# An antibody Fv against a cytochrome c oxidase subunit

The starting design is an antibody Fv whose loops sit across a largely helical face of a cytochrome c oxidase subunit from Pentapetalae.

Target sequence: MAEIELKTAPADFRFPTTNQTRHCFTRYIEFHRCLAAKGEESVDCAKFAKYYRSLCPGEWVERWNEQRENGSFPGPL

Starting design: VH: QVQLQQSGAELVKPGASVKISCKASGVNFTDYVYNWVKQRPGKGLEWIGQIFPKEDVINYNGKFKGKATLTADKSSSTAYMQLSSLSSEDSAVYFCARNNPDLGPGNMAYWGQGTSVTVSS VL: DIQMTQTTSSLSASLGDRVTISCRASQDLKNYVNWYQQKPDGTVKLLIYYASKLASGVPSRFSGSGSGTDYSLTISNLEQEDIATYFCQQTFSATITFGGGTKLEIK

A model of the two together, with the target as the first chain:
Amino acid sequence: MAEIELKTAPADFRFPTTNQTRHCFTRYIEFHRCLAAKGEESVDCAKFAKYYRSLCPGEWVERWNEQRENGSFPGPL
Amino acid sequence: QVQLQQSGAELVKPGASVKISCKASGVNFTDYVYNWVKQRPGKGLEWIGQIFPKEDVINYNGKFKGKATLTADKSSSTAYMQLSSLSSEDSAVYFCARNNPDLGPGNMAYWGQGTSVTVSS
Amino acid sequence: DIQMTQTTSSLSASLGDRVTISCRASQDLKNYVNWYQQKPDGTVKLLIYYASKLASGVPSRFSGSGSGTDYSLTISNLEQEDIATYFCQQTFSATITFGGGTKLEIK
Repeated sequence: MAEIELKTAPADFRFPTTNQTRHCFTRYIEFHRCLAAKGEESVDCAKFAKYYRSLCPGEWVERWNEQRENGSFPGPL
Repeated sequence: QVQLQQSGAELVKPGASVKISCKASGVNFTDYVYNWVKQRPGKGLEWIGQIFPKEDVINYNGKFKGKATLTADKSSSTAYMQLSSLSSEDSAVYFCARNNPDLGPGNMAYWGQGTSVTVSS
Repeated sequence: DIQMTQTTSSLSASLGDRVTISCRASQDLKNYVNWYQQKPDGTVKLLIYYASKLASGVPSRFSGSGSGTDYSLTISNLEQEDIATYFCQQTFSATITFGGGTKLEIK
């Protein structure tokens, strides 16, 4: 059963308003935790990237990438 | 080879509903995102929404909320779209399309053949 | 919603020509743009993803370019099989949108 919610990303991704937002944020975190554990050049983490690439809009990924670079990413990394 | 086989053409009356199927073959059905796209004669393409069966995620274009309902049957490897309260504006060809996870978000790497829906006035 | 504009709705060219089809977005897309080909029989095929990357099995005479708000699809050495309508698509936003299409015809 699909949940009917707003599609726009929330201002604070720690409190998602849609299933897409929750899935994307969680899967993005999983990928980057894998890289932290195995190294940025690890090919073992590429499979986790496929999970967030399937659903996550470019806007969200670009925002999260910038936030990680700036030290402002809101999730548990 | 990925194949998406859609159900046949529909001729329906205003106010009725129709359910279009999209059967995927040669692949692990739940691992992919299935998109639905509308094309009216002489018009461009409109994205209706998408379903990711593995994670039970469904996203709609706001224009189609209340009009379209996306579902999937994992046992038959089939995605469905139901259109409700049909009017002449709903007469179109409807496509299902599946992503390739390696090619970035929203890609529609594989397309069904399309299903023509005609709403008689 | 992000507006995708293909100002040229129809384009005529000769076999062997180099053809460029333009697509303009209402905001910076950071290269989250795909291109599709729809043949006259209605079949649709992905050509280009991420603005410039060629999809598997697509002839090398197709190429994509652009950045920001302006993107282009180029077909070099036009062939008869390239008669089709071409659509750009943005995937930067959660609401996916397409350009209006550019129909390519052979003179």

All structures and outcomes here come from computation, and none from an assay. Binder residues carry H: or L: for the heavy or light chain, target residues have no prefix, and numbering is sequential along each chain.

In CDR-H2, H:E55 forms a salt bridge with R27, H:N59 hydrogen-bonds to Q20, and H:V57 nestles among N19, Q20, H23 and L55. CDR-H1 and CDR-H3 meet the stretch from K50 to P57. The light chain continues from there, with CDR-L3 bonding to the backbone of G58 and E59 and CDR-L1 reaching E62. Each candidate is compared with the baseline, the best design so far.

## The heavy chain around H23, R27 and S54

Combining H:F52→M with H:P101→N has no appreciable effect on predicted binding. The methionine touches H23 where the ring touched L55, while the asparagine stays against K50 and adds a hydrogen bond to S54. New bonds also join H:D56 to N19 and H:N99 to the S54 backbone, without net benefit. Neither mutation is kept.

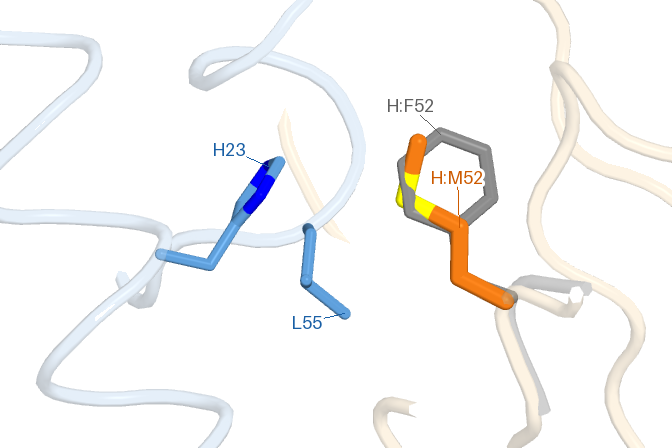
H:F52→M beside H23 and L55, with the old side chain gray, the new one orange and target residues blue. In every panel, a dashed line is a polar contact in that particular model; the discussion ignores those that don't recur across predictions.

The candidate carrying H:E55→D and L:A94→G is predicted to bind about as well as the baseline. The shorter acid retains the H23 contact and the R27 salt bridge, while glycine, lacking alanine's methyl group, all but loses touch with P57. The baseline stands.

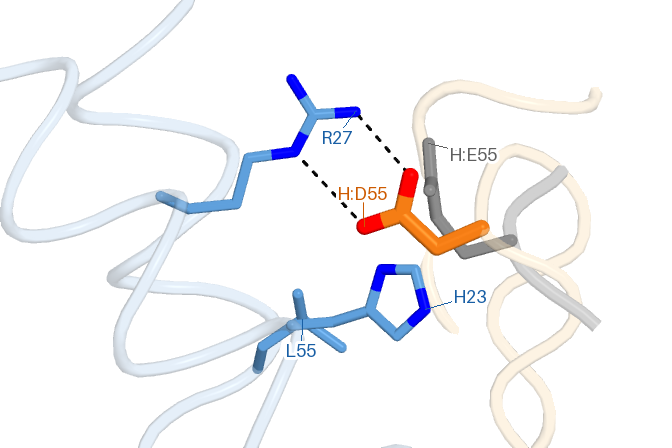
H:E55→D with H23, R27 and L55.

Were the binder to take on H:E55→D alone, the expected result would be an improvement in binding. Both acids meet H23 and R27, so the contacts do not explain the gain, though a shorter side chain may cost less to immobilize. By inference, L:A94→G offsets this benefit in the previous candidate. H:D55 enters the baseline.

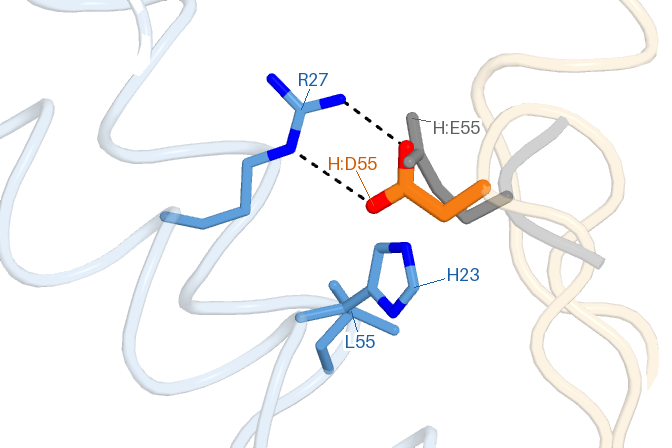
H:E55→D beside H23, R27 and L55.

H:V33→T improves predicted binding. Valine simply rests against S54, whereas threonine, of nearly the same shape, hydrogen-bonds to its backbone. The hydroxyl plausibly satisfies a polar group that a methyl could only cover. H:D31 also gains contact with Y51, and H:F52 with S54. The mutation is carried forward.

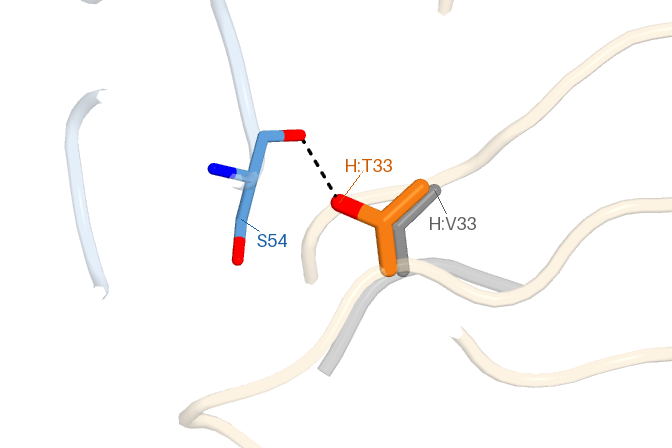
H:V33→T next to S54.

With H:P101→E and L:F92→N, the candidate is predicted to bind less well. The glutamate keeps the K50 contact and adds hydrogen bonds to R53 and S54, and the asparagine preserves the backbone bonds to G58 and E59. However, H:N99 loses its bond to S54, H:P105 leaves P57, and H:D31 leaves Y51. The new bonds may come at their neighbours' expense, but neither mutation can be blamed alone. Both are dropped.

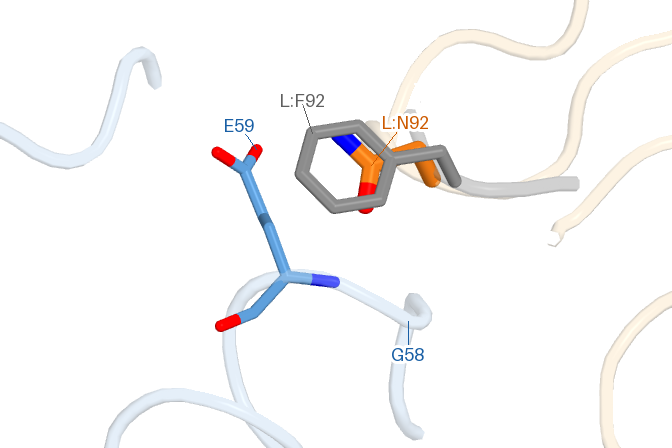
L:F92→N with G58 and E59.

Making H:F52→L together with H:D55→E would be expected to weaken binding. The baseline's phenyl ring spans Y51, S54 and L55, while leucine reaches only L55, and H:T33 loses its bond to the S54 backbone. Glutamate keeps the aspartate's contacts but reverses an earlier favorable step. Either mutation could contribute, and neither is retained.

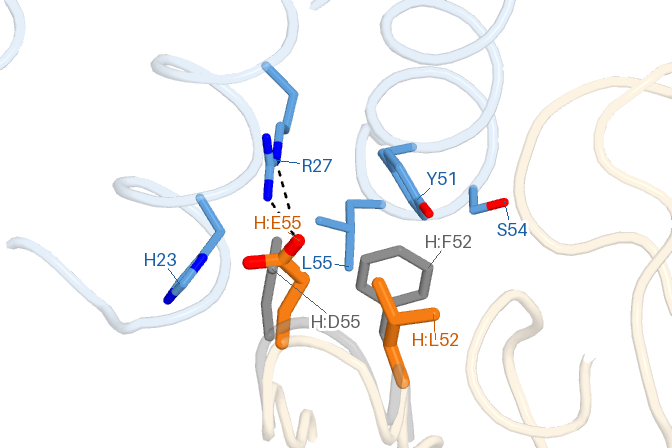
H:D55→E and H:F52→L among H23, R27, Y51, S54 and L55.

## The CDR1 tyrosines and the R27 salt bridge

H:Y32→L leaves predicted binding about the same. Both side chains merely graze S54, so the ring appears to contribute little to recognition. The tyrosine stays.

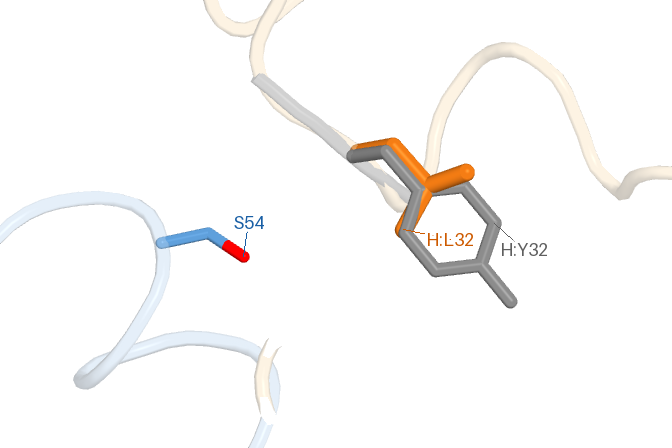
H:Y32→L near S54.

The candidate pairing H:D55→N with L:Y32→L binds worse in the model. The neutral amide remains against H23 but gives up both the hydrogen bond to it and the R27 salt bridge. The leucine keeps G58 but loses E62, and L:F92 no longer fits closely against G58. With polar contacts lost on both chains, the cause is ambiguous, and the pair is set aside.

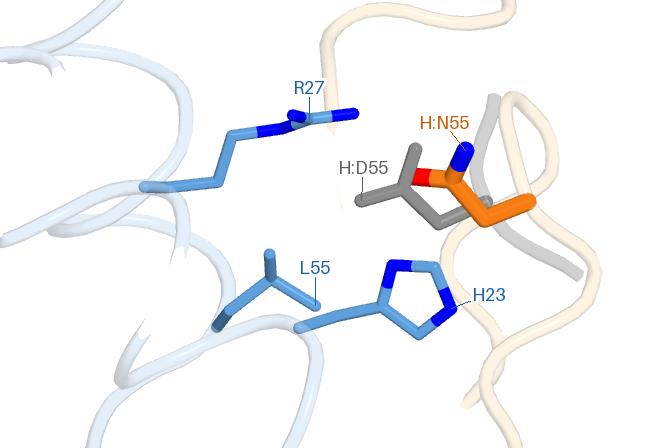
H:D55→N with H23, R27 and L55.

Were the binder to take on L:Y32→I, little change in binding would be expected. Isoleucine also keeps G58 and loses E62, while CDR-H1 picks up contacts with K50 and S54. This tolerance points toward H:D55→N as the costlier half of the previous pair, although isoleucine is not leucine and the new contacts may compensate. The baseline is unchanged.

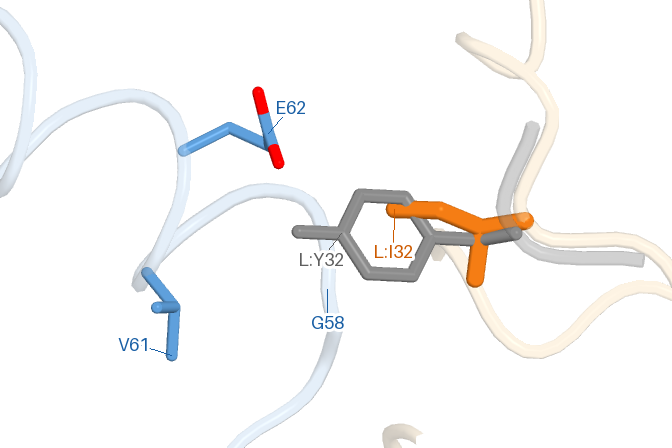
L:Y32→I with G58, V61 and E62.

## Contacts at K50 and Q20

H:P101→L weakens predicted binding. Either residue lies against K50, and the only contact lost is that of H:D31 with Y51. Proline restricts the backbone, so it may help shape CDR-H3 in a way leucine cannot. Since asparagine is tolerated here alongside H:F52→M, leucine's nonpolar bulk could also be responsible. Proline is retained.

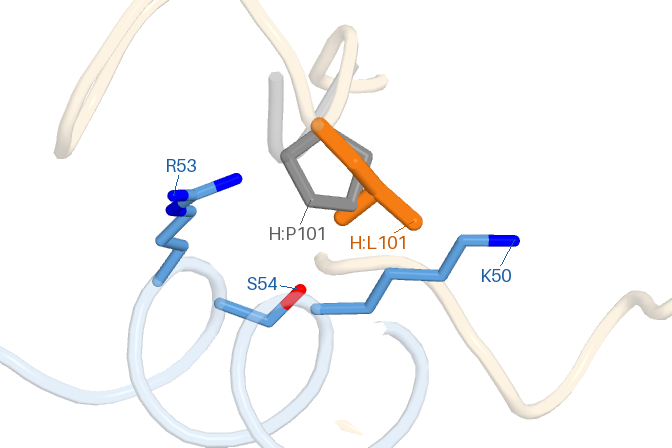
H:P101→L beside K50, R53 and S54.

The H:N59→R candidate is predicted to bind the target more weakly. Arginine still touches Q20 but lacks the asparagine's hydrogen bond to it. The missing bond, the greater length or the positive charge could each be at fault, and the mutation is dropped.

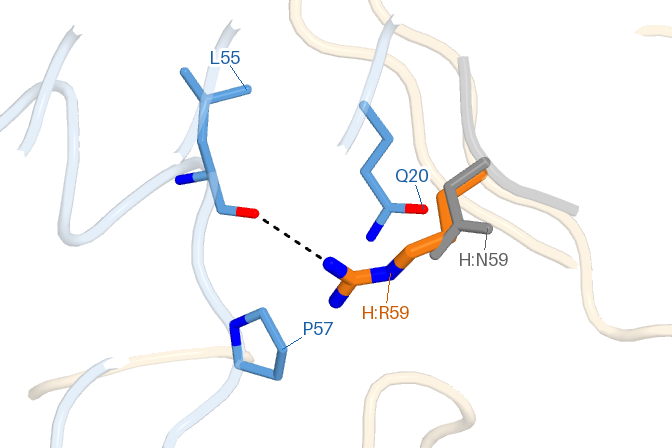
H:N59→R with Q20, L55 and P57.

## The CDR3 loops around P57

Introducing L:F92→Y would bring no real change in computed binding. Both rings lie against G58 and E59, and the hydrogen bonds there run from backbone to backbone, leaving the added hydroxyl no evident role. Phenylalanine stays.

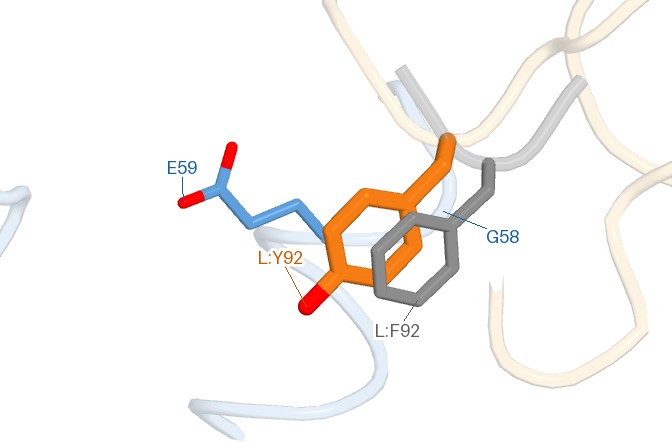
L:F92→Y beside G58 and E59.

H:N99→Q with H:P105→V improves predicted binding. The longer amide trades a hydrogen bond to S54 for one to the R53 backbone. Valine covers R53, C56 and P57, where proline covered P57 and G58. Together they seem to seat CDR-H3 better at the end of the target helix, though their shares cannot be separated. The contact of H:D31 with Y51 disappears here too, so its loss alone is unlikely to explain the earlier setbacks. Both mutations join the baseline.

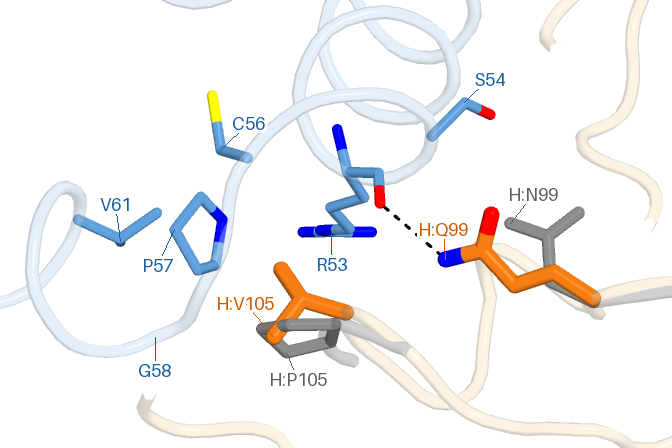
H:P105→V and H:N99→Q among R53, S54, C56, P57, G58 and V61.

For the H:D102→E candidate, modelled binding is about the same. The aspartate's salt bridge to K50 is lost, and the glutamate only brushes R53. That ion pair apparently adds little, as often happens when water competes for the charges. Aspartate remains.

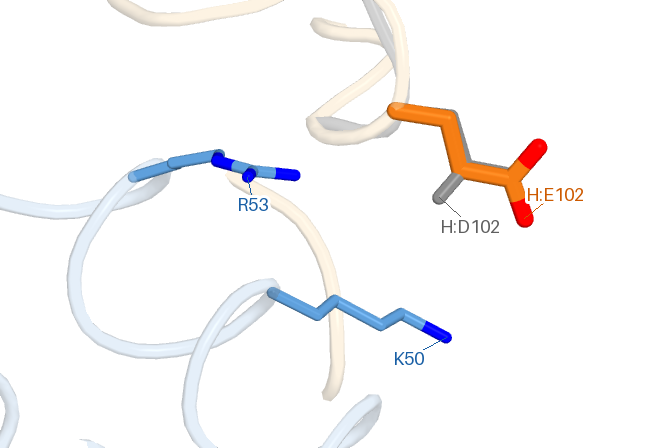
H:D102→E with K50 and R53.

Were the binder to adopt L:A94→S, predicted binding would hardly change. Serine rests on P57 as alanine does, probably because it keeps the β-carbon that glycine lacks. It is not carried forward.

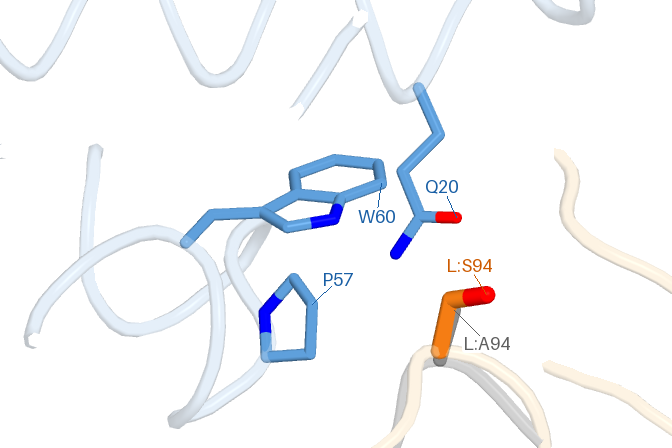
L:A94→S with Q20, P57 and W60.

## The flanks at Q20 and E62

H:N59→D has little effect on predicted binding. Aspartate keeps contact with Q20 but, like arginine, loses the hydrogen bond. The bond therefore looks dispensable, and arginine's penalty more likely reflects its size or charge. The baseline keeps asparagine.

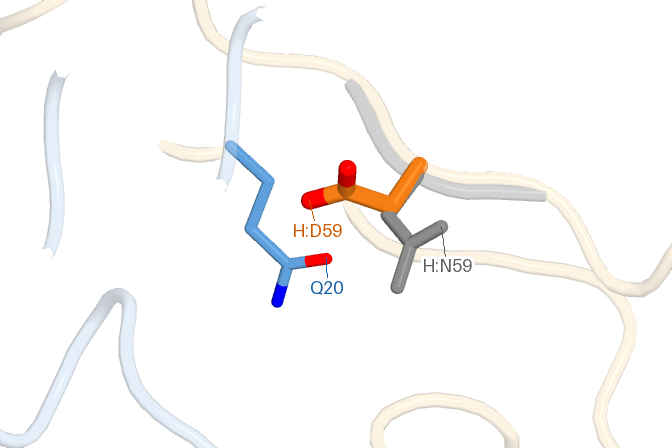
H:N59→D next to Q20.

The L:Y50→W candidate is expected to bind much as the baseline does. Tyrosine is scarcely in reach of E62, and the larger indole engages it no further. The mutation is not kept.

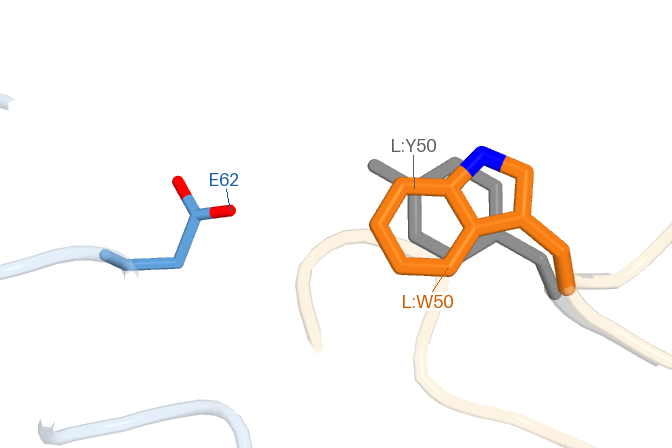
L:Y50→W near E62.

Applying L:Y32→I to the baseline with its revised CDR-H3 would again leave predicted binding about the same. Isoleucine now touches both G58 and E62 but cannot supply the tyrosine's hydrogen bond, and H:V105 loses contact with P57. Neither loss appears decisive, and the tyrosine stays.

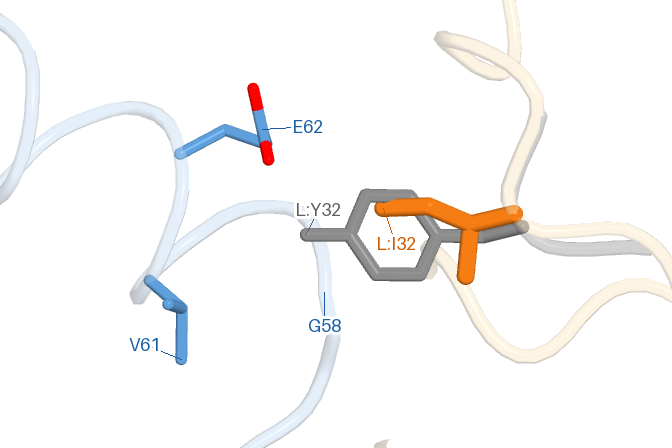
L:Y32→I beside G58, V61 and E62.

## The interface as a whole

The best design carries H:V33→T, H:E55→D, H:N99→Q and H:P105→V, with the light chain unchanged. It is predicted to bind far better than the starting design, and its interface is modelled with confidence.

Final design: VH: QVQLQQSGAELVKPGASVKISCKASGVNFTDYTYNWVKQRPGKGLEWIGQIFPKDDVINYNGKFKGKATLTADKSSSTAYMQLSSLSSEDSAVYFCARQNPDLGVGNMAYWGQGTSVTVSS VL: DIQMTQTTSSLSASLGDRVTISCRASQDLKNYVNWYQQKPDGTVKLLIYYASKLASGVPSRFSGSGSGTDYSLTISNLEQEDIATYFCQQTFSATITFGGGTKLEIK

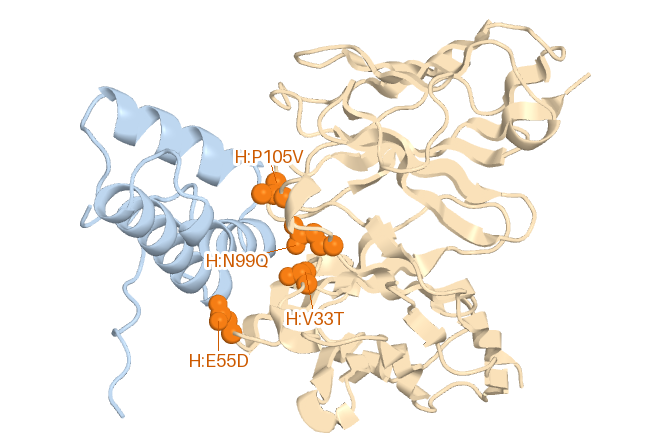
The final complex, with the target pale blue, the binder pale orange and side chains that differ from the start as orange spheres.

The predictions favor a short acid at H:55, facing H23 and R27, and a small hydroxyl-bearing residue at H:33 that bonds to the S54 backbone. In CDR-H3, they favor glutamine at H:99 together with valine at H:105, bonding to the R53 backbone and covering C56 and P57. Around these, the best model has an aromatic ring at H:52 over Y51, S54 and L55, and a small side chain at L:94 against P57. The nonpolar contacts of H:V57 and the CDR-L3 backbone bonds to G58 and E59 persist, though their worth is untested.

The predictions disfavor arginine at H:59 and leucine at H:101. Paired mutations also suggest, less firmly, avoiding a neutral residue at H:55, leucine at H:52 and glycine at L:94. The salt bridge to K50 and the hydrogen bonds to Q20 and E62 appear negotiable, and extra hydrogen bonds offer no assured gain when they displace neighbouring contacts.